User: The target is the glycine cleavage system H protein from Porphyromonas gingivalis.

Target sequence: MKTPAELKYSKDHEWARQEGDVVFIGITDYAQGELGEIVYVDVTTEGETLEADEVFGSIEAVKTVSDLMMPIAGEVLEVNPDLEEQPELVNSDPYGAGWIIKVKAANAADFDNLLSAAEYEKLIAQ

Starting binder sequence: SPDEEAKAIAEALKDMSPEEIVEVIKKYPELIKKIVKHIFELFKSRRMLRRIYVAIEEQLEKSELAKKIYRAFRQQMKKRGISFRALMALPDQ

The predicted pose of the binder on its target:
């Protein structure tokens, strides 16, 4: 189970990677393992501005459906188009090709307030 | 053509149970997306679409083809603005 040290994390098991003016968001390797095989990713909020902890979509696995939560406030710039035909990328490459949304953060400082990899590892160890 | 074949298959499905419909679609893995598209074009009943959805869902653990059918079904729902919640909340009347 991987928790890349360079990423930030939320208590709801989303990861965030800052790249210039945008933040990429997906679910952690822990979360995809707990959900099992993902069959559909439903995001209809592209173009909307959402608050932290607001639901931006849902992830549909064989066994369950789970909400996807904004780790930071911002505008949903893009939904990963590859997930339309290949939702299993979330299972096989959660931190790379399995990214879900790009966000323009409402407040750049919000990224720094997310959990570090060490803090997230403590969270999921319990 | 593949689209004409998928349409003919979907027309034949109108008299079948939801479970039979899923089993027939599994026989044509290369046509899944096209058959599902034609199901949404030909079947007018939201209740019947709900029943087909439930039949697909019941097979997700057991069948890789059911997972492909599920994805195609959800894609058609999204394209047509049919929410998952609205479909599953339909009254039986």
């Amino acid at each position: 189970m991987k928790t890349p040290a360079e990423l930030k994390y939320s208590k709801d098991h989303e990861w965030a990677r800052q790249e210039g003016d945008v933040v990429f968001i997906g679910i952690t390797d822990y979360a995809q393992g707990e959900l099992g095989e993902i069959v559909y990713v439903d995001v209809t909020t592209e173009g909307e501005t959402l608050e932290a902890d607001e639901v931006f979509g849902s992830i549909e696995a064989v066994k369950t459906v789970s909400d996807l939560m904004m780790p930071i406030a911002g505008e949903v710039l893009e939904v990963n188009p590859d997930l339309e035909e290949q939702p299993e990328l979330v299972n096989s490459d959660p931190y790379g090709a399995g990214w879900i949304i790009k966000v323009k953060a409402a407040n750049a400082a919000d990224f720094d307030n997310l959990l570090s990899a060490a803090e997230y590892e403590k969270l999921i160890a319990q | 053509s593949p689209d004409e074949e998928a349409k003919a298959i979907a027309e034949a499905l109108k008299d079948m149970s939801p479970e039979e419909i899923v089993e027939v679609i599994k026989k044509y893995p290369e046509l899944i997306k096209k058959i599902v598209k034609h199901i949404f074009e030909l079947f007018k009943s939201r209740r019947m679409l709900r029943r087909i959805y439930v039949a697909i869902e019941e097979q997700l653990e057991k069948s890789e083809l059911a997972k492909k059918i599920y994805r195609a079904f959800r894609q058609q729902m999204k394209k047509r603005g049919i929410s998952f919640r609205a479909l599953m909340a339909l009254p039986d009347q």

Reply: Every outcome here is a prediction drawn from modeled structures of the target and binder together, and none is measured.

User: What does A12->E/R46->L do to the binder?

Reply: This mutant is predicted to be neutral. Position 12 in helix 1 gains a charge and position 46 in helix 4 loses one, but neither has a lasting contact with the target before or after. The starting sequence remains the working design.

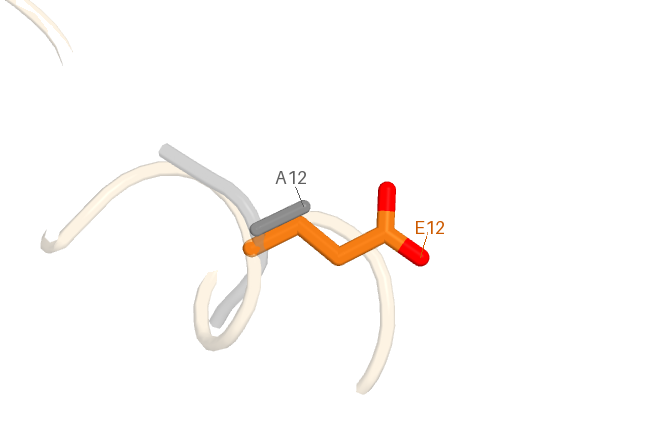
A12->E, with no target residue near enough to draw; close-ups show old side chains in gray, new ones in orange and target residues in blue. Throughout, dashed lines are the polar contacts of just the one model drawn; a bond that most other predictions lack is treated as absent in the text.

User: What about K33->H/E64->H/K67->Y?

Reply: It is predicted to bind far more weakly, and is dropped. In the working design, K33 in helix 3 forms a salt bridge with target E85. In helix 5, K67 lies against target E37 and V39 and pairs with the charge of E37, while E64 sits near that same acid. The mutant has no reliable placement on the target. Losing both lysine salt bridges may outweigh any relief of repulsion at 64.

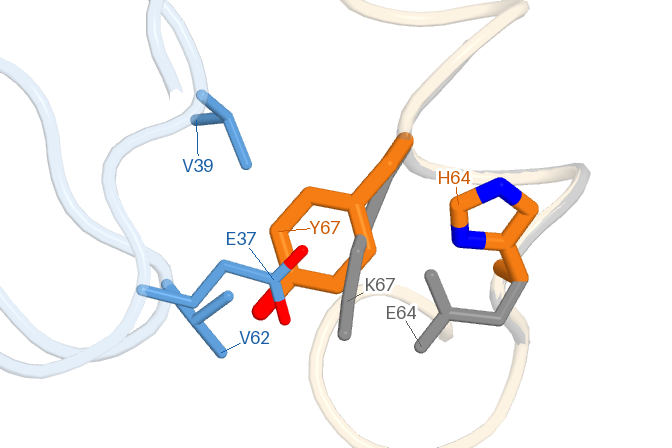
K67->Y and E64->H, overlaid on the working design's pose, with target E37, V39 and V62.

User: And E61->N/K67->H?

Reply: These mutations are predicted to be very harmful, so neither is kept. Binder E61, in a loop, normally rests against target V62, but this mutant's binding position is uncertain. Histidine is shorter than lysine and mostly uncharged, so it probably serves target E37 poorly. Both mutants that replace K67 fare badly, though neither changes it alone.

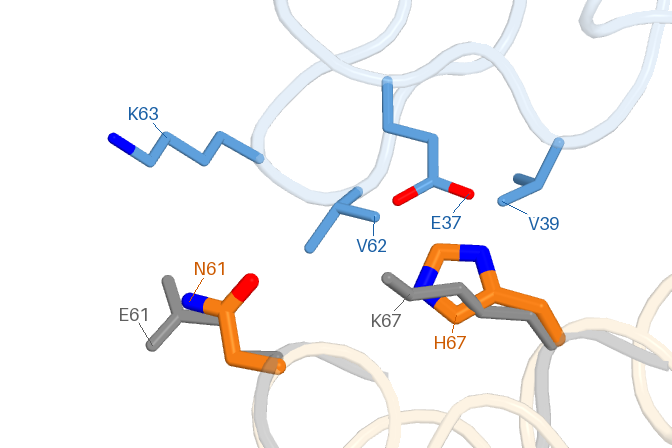
K67->H and E61->N, overlaid on the working design's pose, with target E37, V39, V62 and K63.

User: How does E61->A/E64->A/Y70->E fare?

Reply: It is predicted to bind much worse, and the working design stands. Binder Y70, in helix 5, covers target V39 and hydrogen bonds to target E60. No dependable complex emerges for the mutant. Glutamate at 70 would remove the ring and bring an acid toward another acid, while alanine at 61 offers target V62 less surface. Either could contribute.

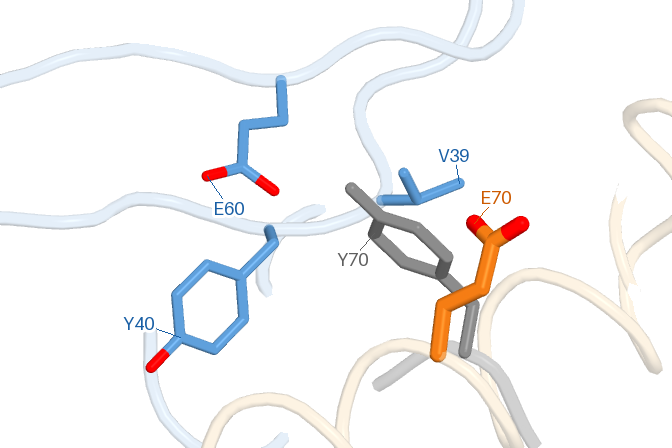
Y70->E, overlaid on the working design's pose, with target V39, Y40 and E60.

User: What happens with Y70->F?

Reply: The mutation is predicted to be strongly deleterious and is set aside. Phenylalanine keeps the ring and lacks only the hydroxyl, yet the binder no longer has a well-defined position. This suggests that the hydrogen bond to target E60 matters greatly, and that a hydrophobic ring beside target V39 is not enough.

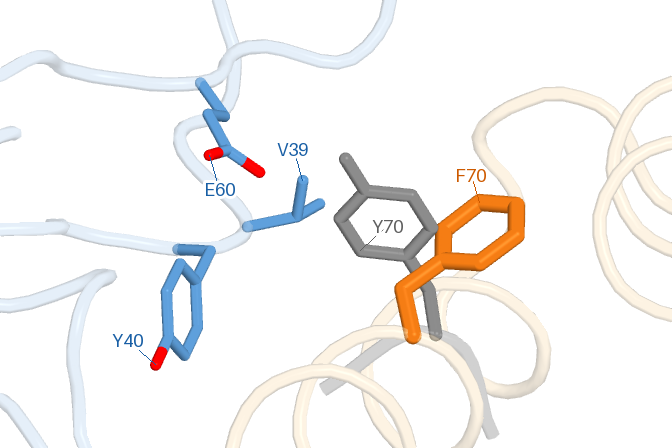
Y70->F, overlaid on the working design's pose, with target V39, Y40 and E60.

User: What about K68->E?

Reply: This mutant is predicted to bind more tightly and becomes the working design. Neither lysine nor glutamate at this helix 5 position holds a contact with the target, but nearby binder Y70 now also lies against target Y40. The charge reversal may subtly change how the helix sits, though that is an inference.

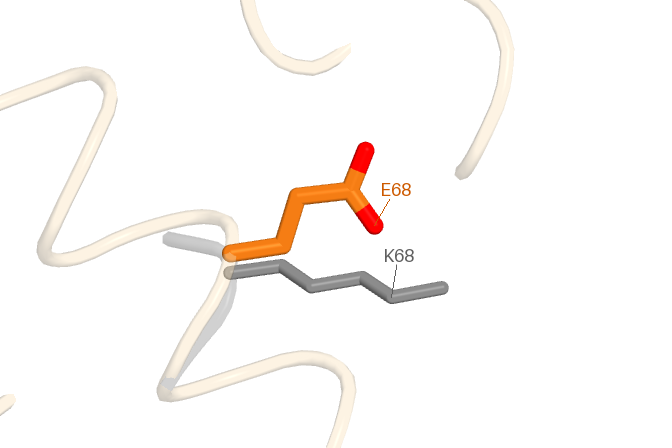
K68->E, with no target residue near enough to draw.

User: What is the effect of L60->W/Q75->K?

Reply: The pair is predicted to be very harmful and is not carried forward. Binder L60, in helix 4, makes a hydrophobic contact with target V62. Q75, in helix 5, rests against target E84 and hydrogen bonds to its backbone. The mutant's placement is unreliable. Tryptophan may be too bulky, or lysine may not reproduce the amide's hydrogen bond, despite the acids nearby.

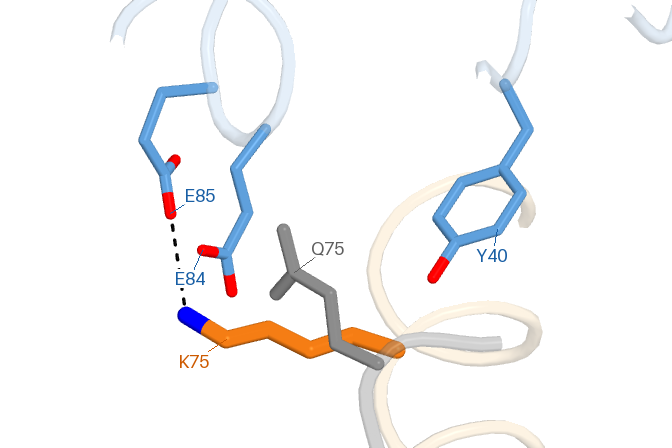
Q75->K, with target Y40, E84 and E85.

User: And R71->Y/K78->V?

Reply: It is predicted to bind far worse, so both original helix 5 residues stay. R71 lies along target E85 and P87, and K78 hydrogen bonds to the backbone of target V43. The model cannot place the mutant with confidence. Valine's side chain cannot donate a hydrogen bond, and tyrosine lacks arginine's flexibility and charge, so either loss could be responsible.

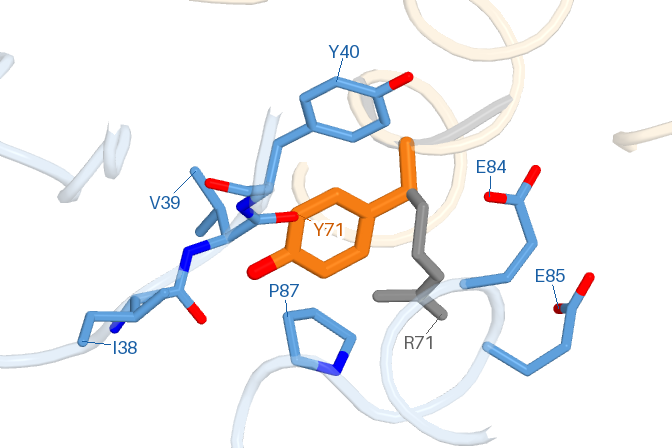
R71->Y, overlaid on the working design's pose, with target I38, V39, Y40, E84, E85 and P87.

User: What does K14->Q do?

Reply: It is predicted to be harmless, with no clear gain, and is not adopted. Both side chains are polar, and neither engages the target from this spot in helix 1.

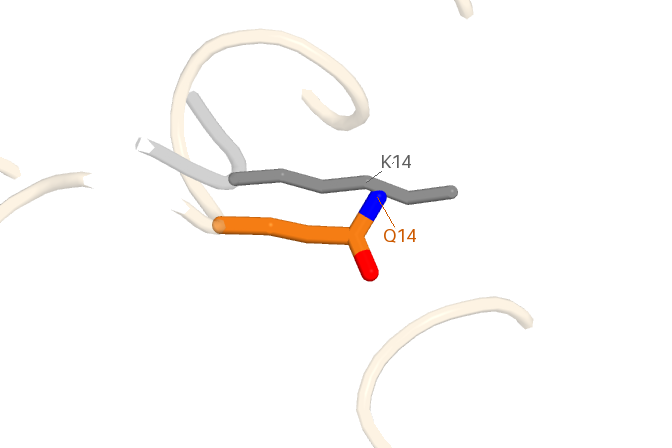
K14->Q, with no target residue near enough to draw.

User: How about K33->P/H38->N/R71->A?

Reply: Much weaker binding is predicted, and the mutant is dropped. Its position on the target is uncertain. H38 in helix 3 has no regular contact to lose, but K33 and R71 both meet target E85, and their replacements cannot complement its charge. Alanine is probably too short to reach target P87, and proline may also distort helix 3.

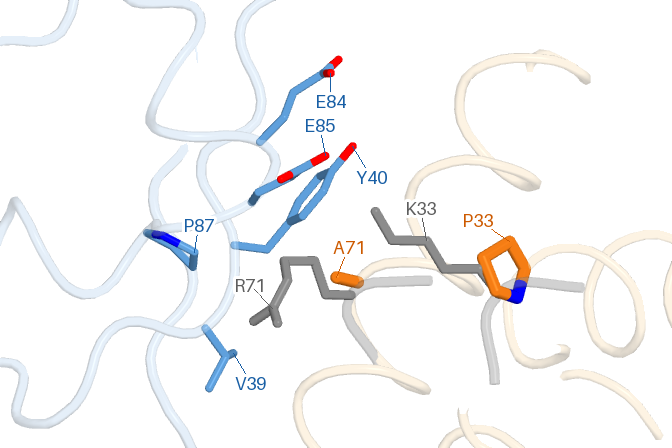
R71->A and K33->P, with target V39, Y40, E84, E85 and P87.

User: What about L65->A?

Reply: The change is predicted to be neutral, leaving the working design as it is. Although position 65 belongs to helix 5, which supplies much of the interface, neither leucine nor the smaller alanine makes a persistent contact with the target.

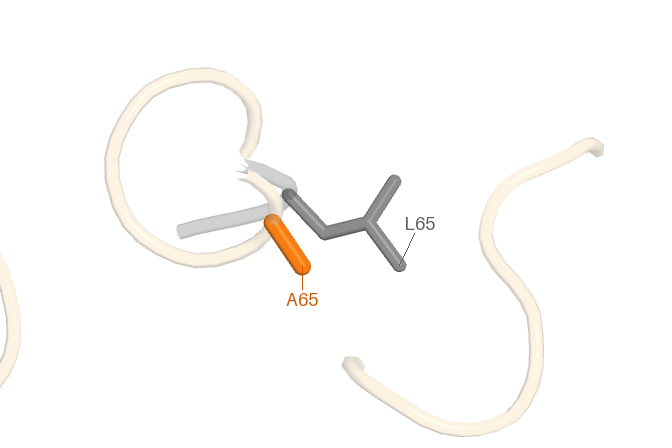
L65->A, with no target residue near enough to draw.

User: And Y53->M/S83->D?

Reply: This pair is predicted to be beneficial and joins K68->E in the working design. An aromatic side chain in helix 4 becomes a flexible one, and a loop gains an acid. Neither position engages the target before or after, so the contacts do not explain the gain, and neither mutation can take the credit alone.

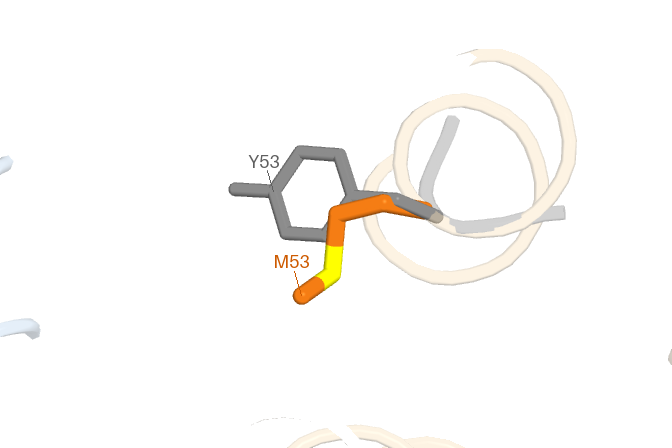
Y53->M, with no target residue near enough to draw.

User: What happens with Y70->L/R74->Y/R85->A?

Reply: The mutant is predicted to bind far more weakly and is discarded. Besides the Y70 hydroxyl, it removes two arginines. R74 in helix 5 lies against target Y40 and E60 and forms salt bridges with target D42 and E60, while R85 in helix 6 pairs with target D67. No convincing binding arrangement remains, plausibly because these target acids lose their partners together.

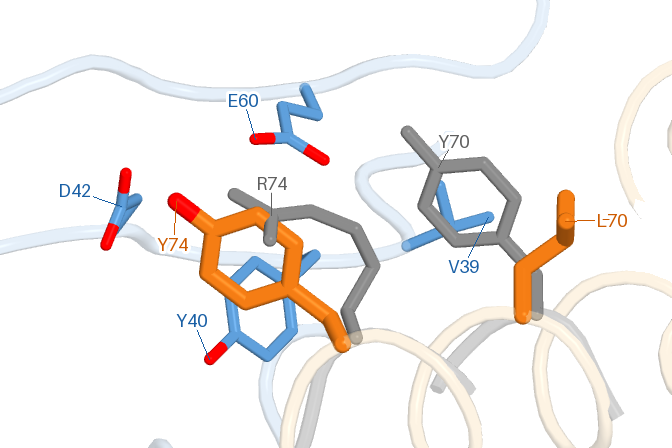
R74->Y and Y70->L, overlaid on the working design's pose, with target V39, Y40, D42 and E60.

User: What about L60->V?

Reply: It is predicted to bind worse, so leucine stays. Valine still touches target V62, but it is shorter and may fit less snugly. Its branching near the backbone also suits a helix less well. Leucine seems a good size here, although the evidence against tryptophan is clouded by its accompanying mutation.

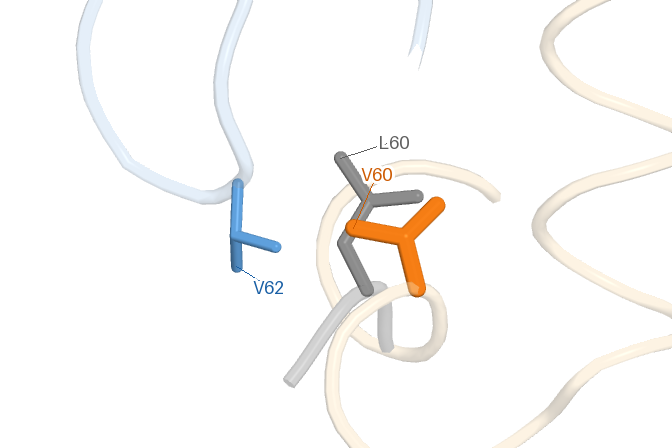
L60->V, with target V62.

User: How does R74->V fare?

Reply: This mutation is predicted to be highly deleterious and is not kept. On its own, it leaves the binder without a trustworthy placement. Arginine can lay its long chain against target Y40 while offering positive charge to target D42 and E60. Valine has neither the reach nor the charge, and the earlier tyrosine is also uncharged, so those salt bridges are probably central.

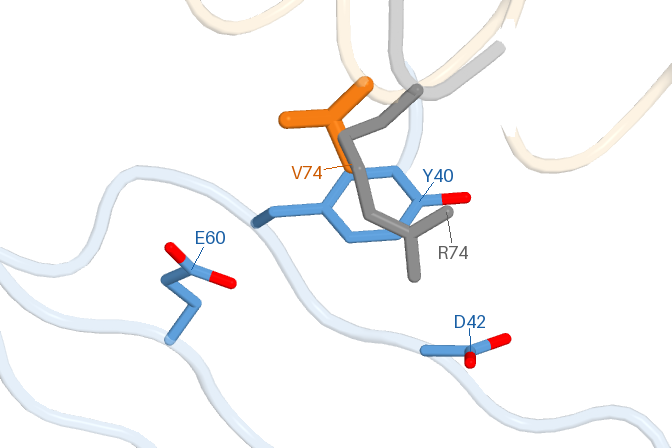
R74->V, with target Y40, D42 and E60.

User: What does R47->Q/E57->Q/K62->Q do?

Reply: The trio is predicted to be helpful, and all three enter the working design. Neutral, polar glutamines replace two charged residues in helix 4 and one in the following loop. None of these positions has a sustained target contact in either design, so the contacts leave this improvement unexplained.

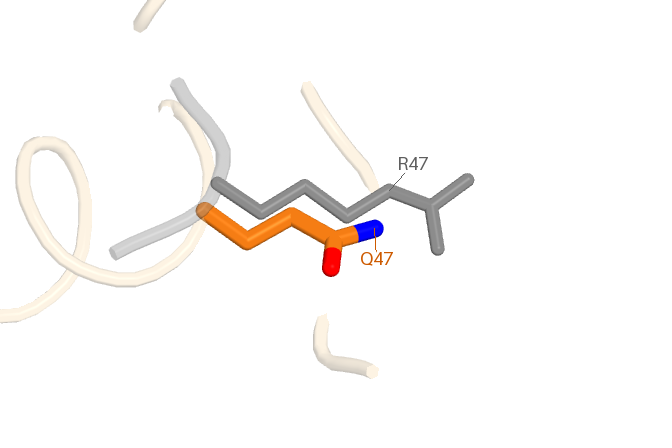
R47->Q, with no target residue near enough to draw.

User: And V36->A/R71->P/Q75->T?

Reply: It is predicted to bind much worse and is not adopted. Position 36 in helix 3 stays out of contact. In the working design, R71 lies along target E85 and P87 and forms a salt bridge with E85, whereas proline only grazes target V39, Y40 and E84. Threonine at 75 still touches target E84, but loses glutamine's hydrogen bonds to that residue's backbone and to target E85.

Elsewhere, binder K33 settles against target E85, but binder R74 fits less closely against target E60, and binder R85 loses its salt bridge to target D67. Proline may disturb helix 5 and spread the damage, though its effect is not isolated.

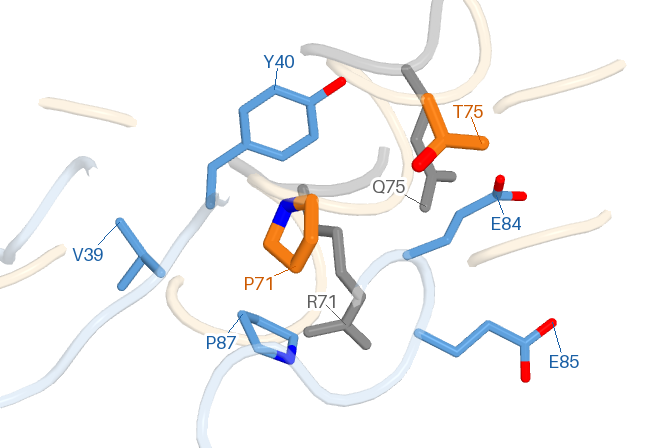
R71->P and Q75->T, with target V39, Y40, E84, E85 and P87.

User: Which design comes out best, and what does this target want?

Reply: The best carries R47->Q/Y53->M/E57->Q/K62->Q/K68->E/S83->D. It is predicted to bind far more tightly than the starting design, and its interface is modeled with confidence.

Final binder sequence: SPDEEAKAIAEALKDMSPEEIVEVIKKYPELIKKIVKHIFELFKSRQMLRRIMVAIQEQLEQSELAKEIYRAFRQQMKKRGIDFRALMALPDQ

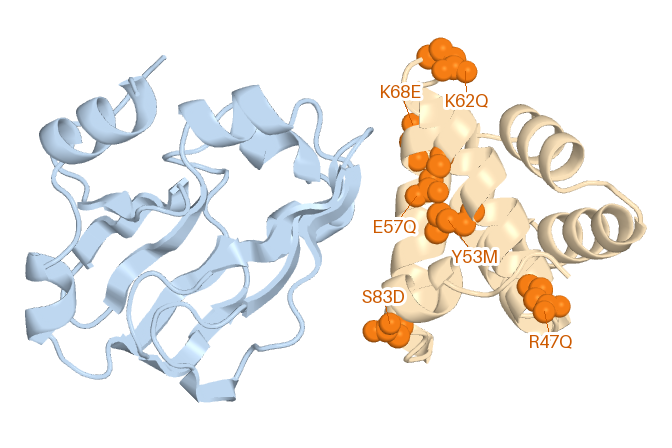
The final complex, with the target in pale blue, the binder in pale orange and side chains that differ from the start as orange spheres.

The predictions favor a binder that meets the target's acids with long, positive side chains and hydrogen bond donors, mostly from helix 5. Single mutations give the clearest evidence: tyrosine at 70 for its hydrogen bond to target E60 and contact with target V39 and Y40, arginine at 74 for target D42 and E60, and leucine over valine at 60 for target V62.

Combined mutations suggest keeping K67 for target E37, K33 and R71 for target E85, and R85 for target D67. They also support Q75 and K78, which hydrogen bond to the target backbone at E84 and V43. Binder E61 and F84 add contact with target V62 and E60, respectively, though their individual importance is untested.

The predicted gains all come from positions without lasting target contacts, and adding positive charge is not their source. The predictions favor exploring such positions while preserving the contact residues, and they argue against removing the Y70 hydroxyl, shortening or neutralizing the basic side chains at the interface, or putting proline into the contacting helices.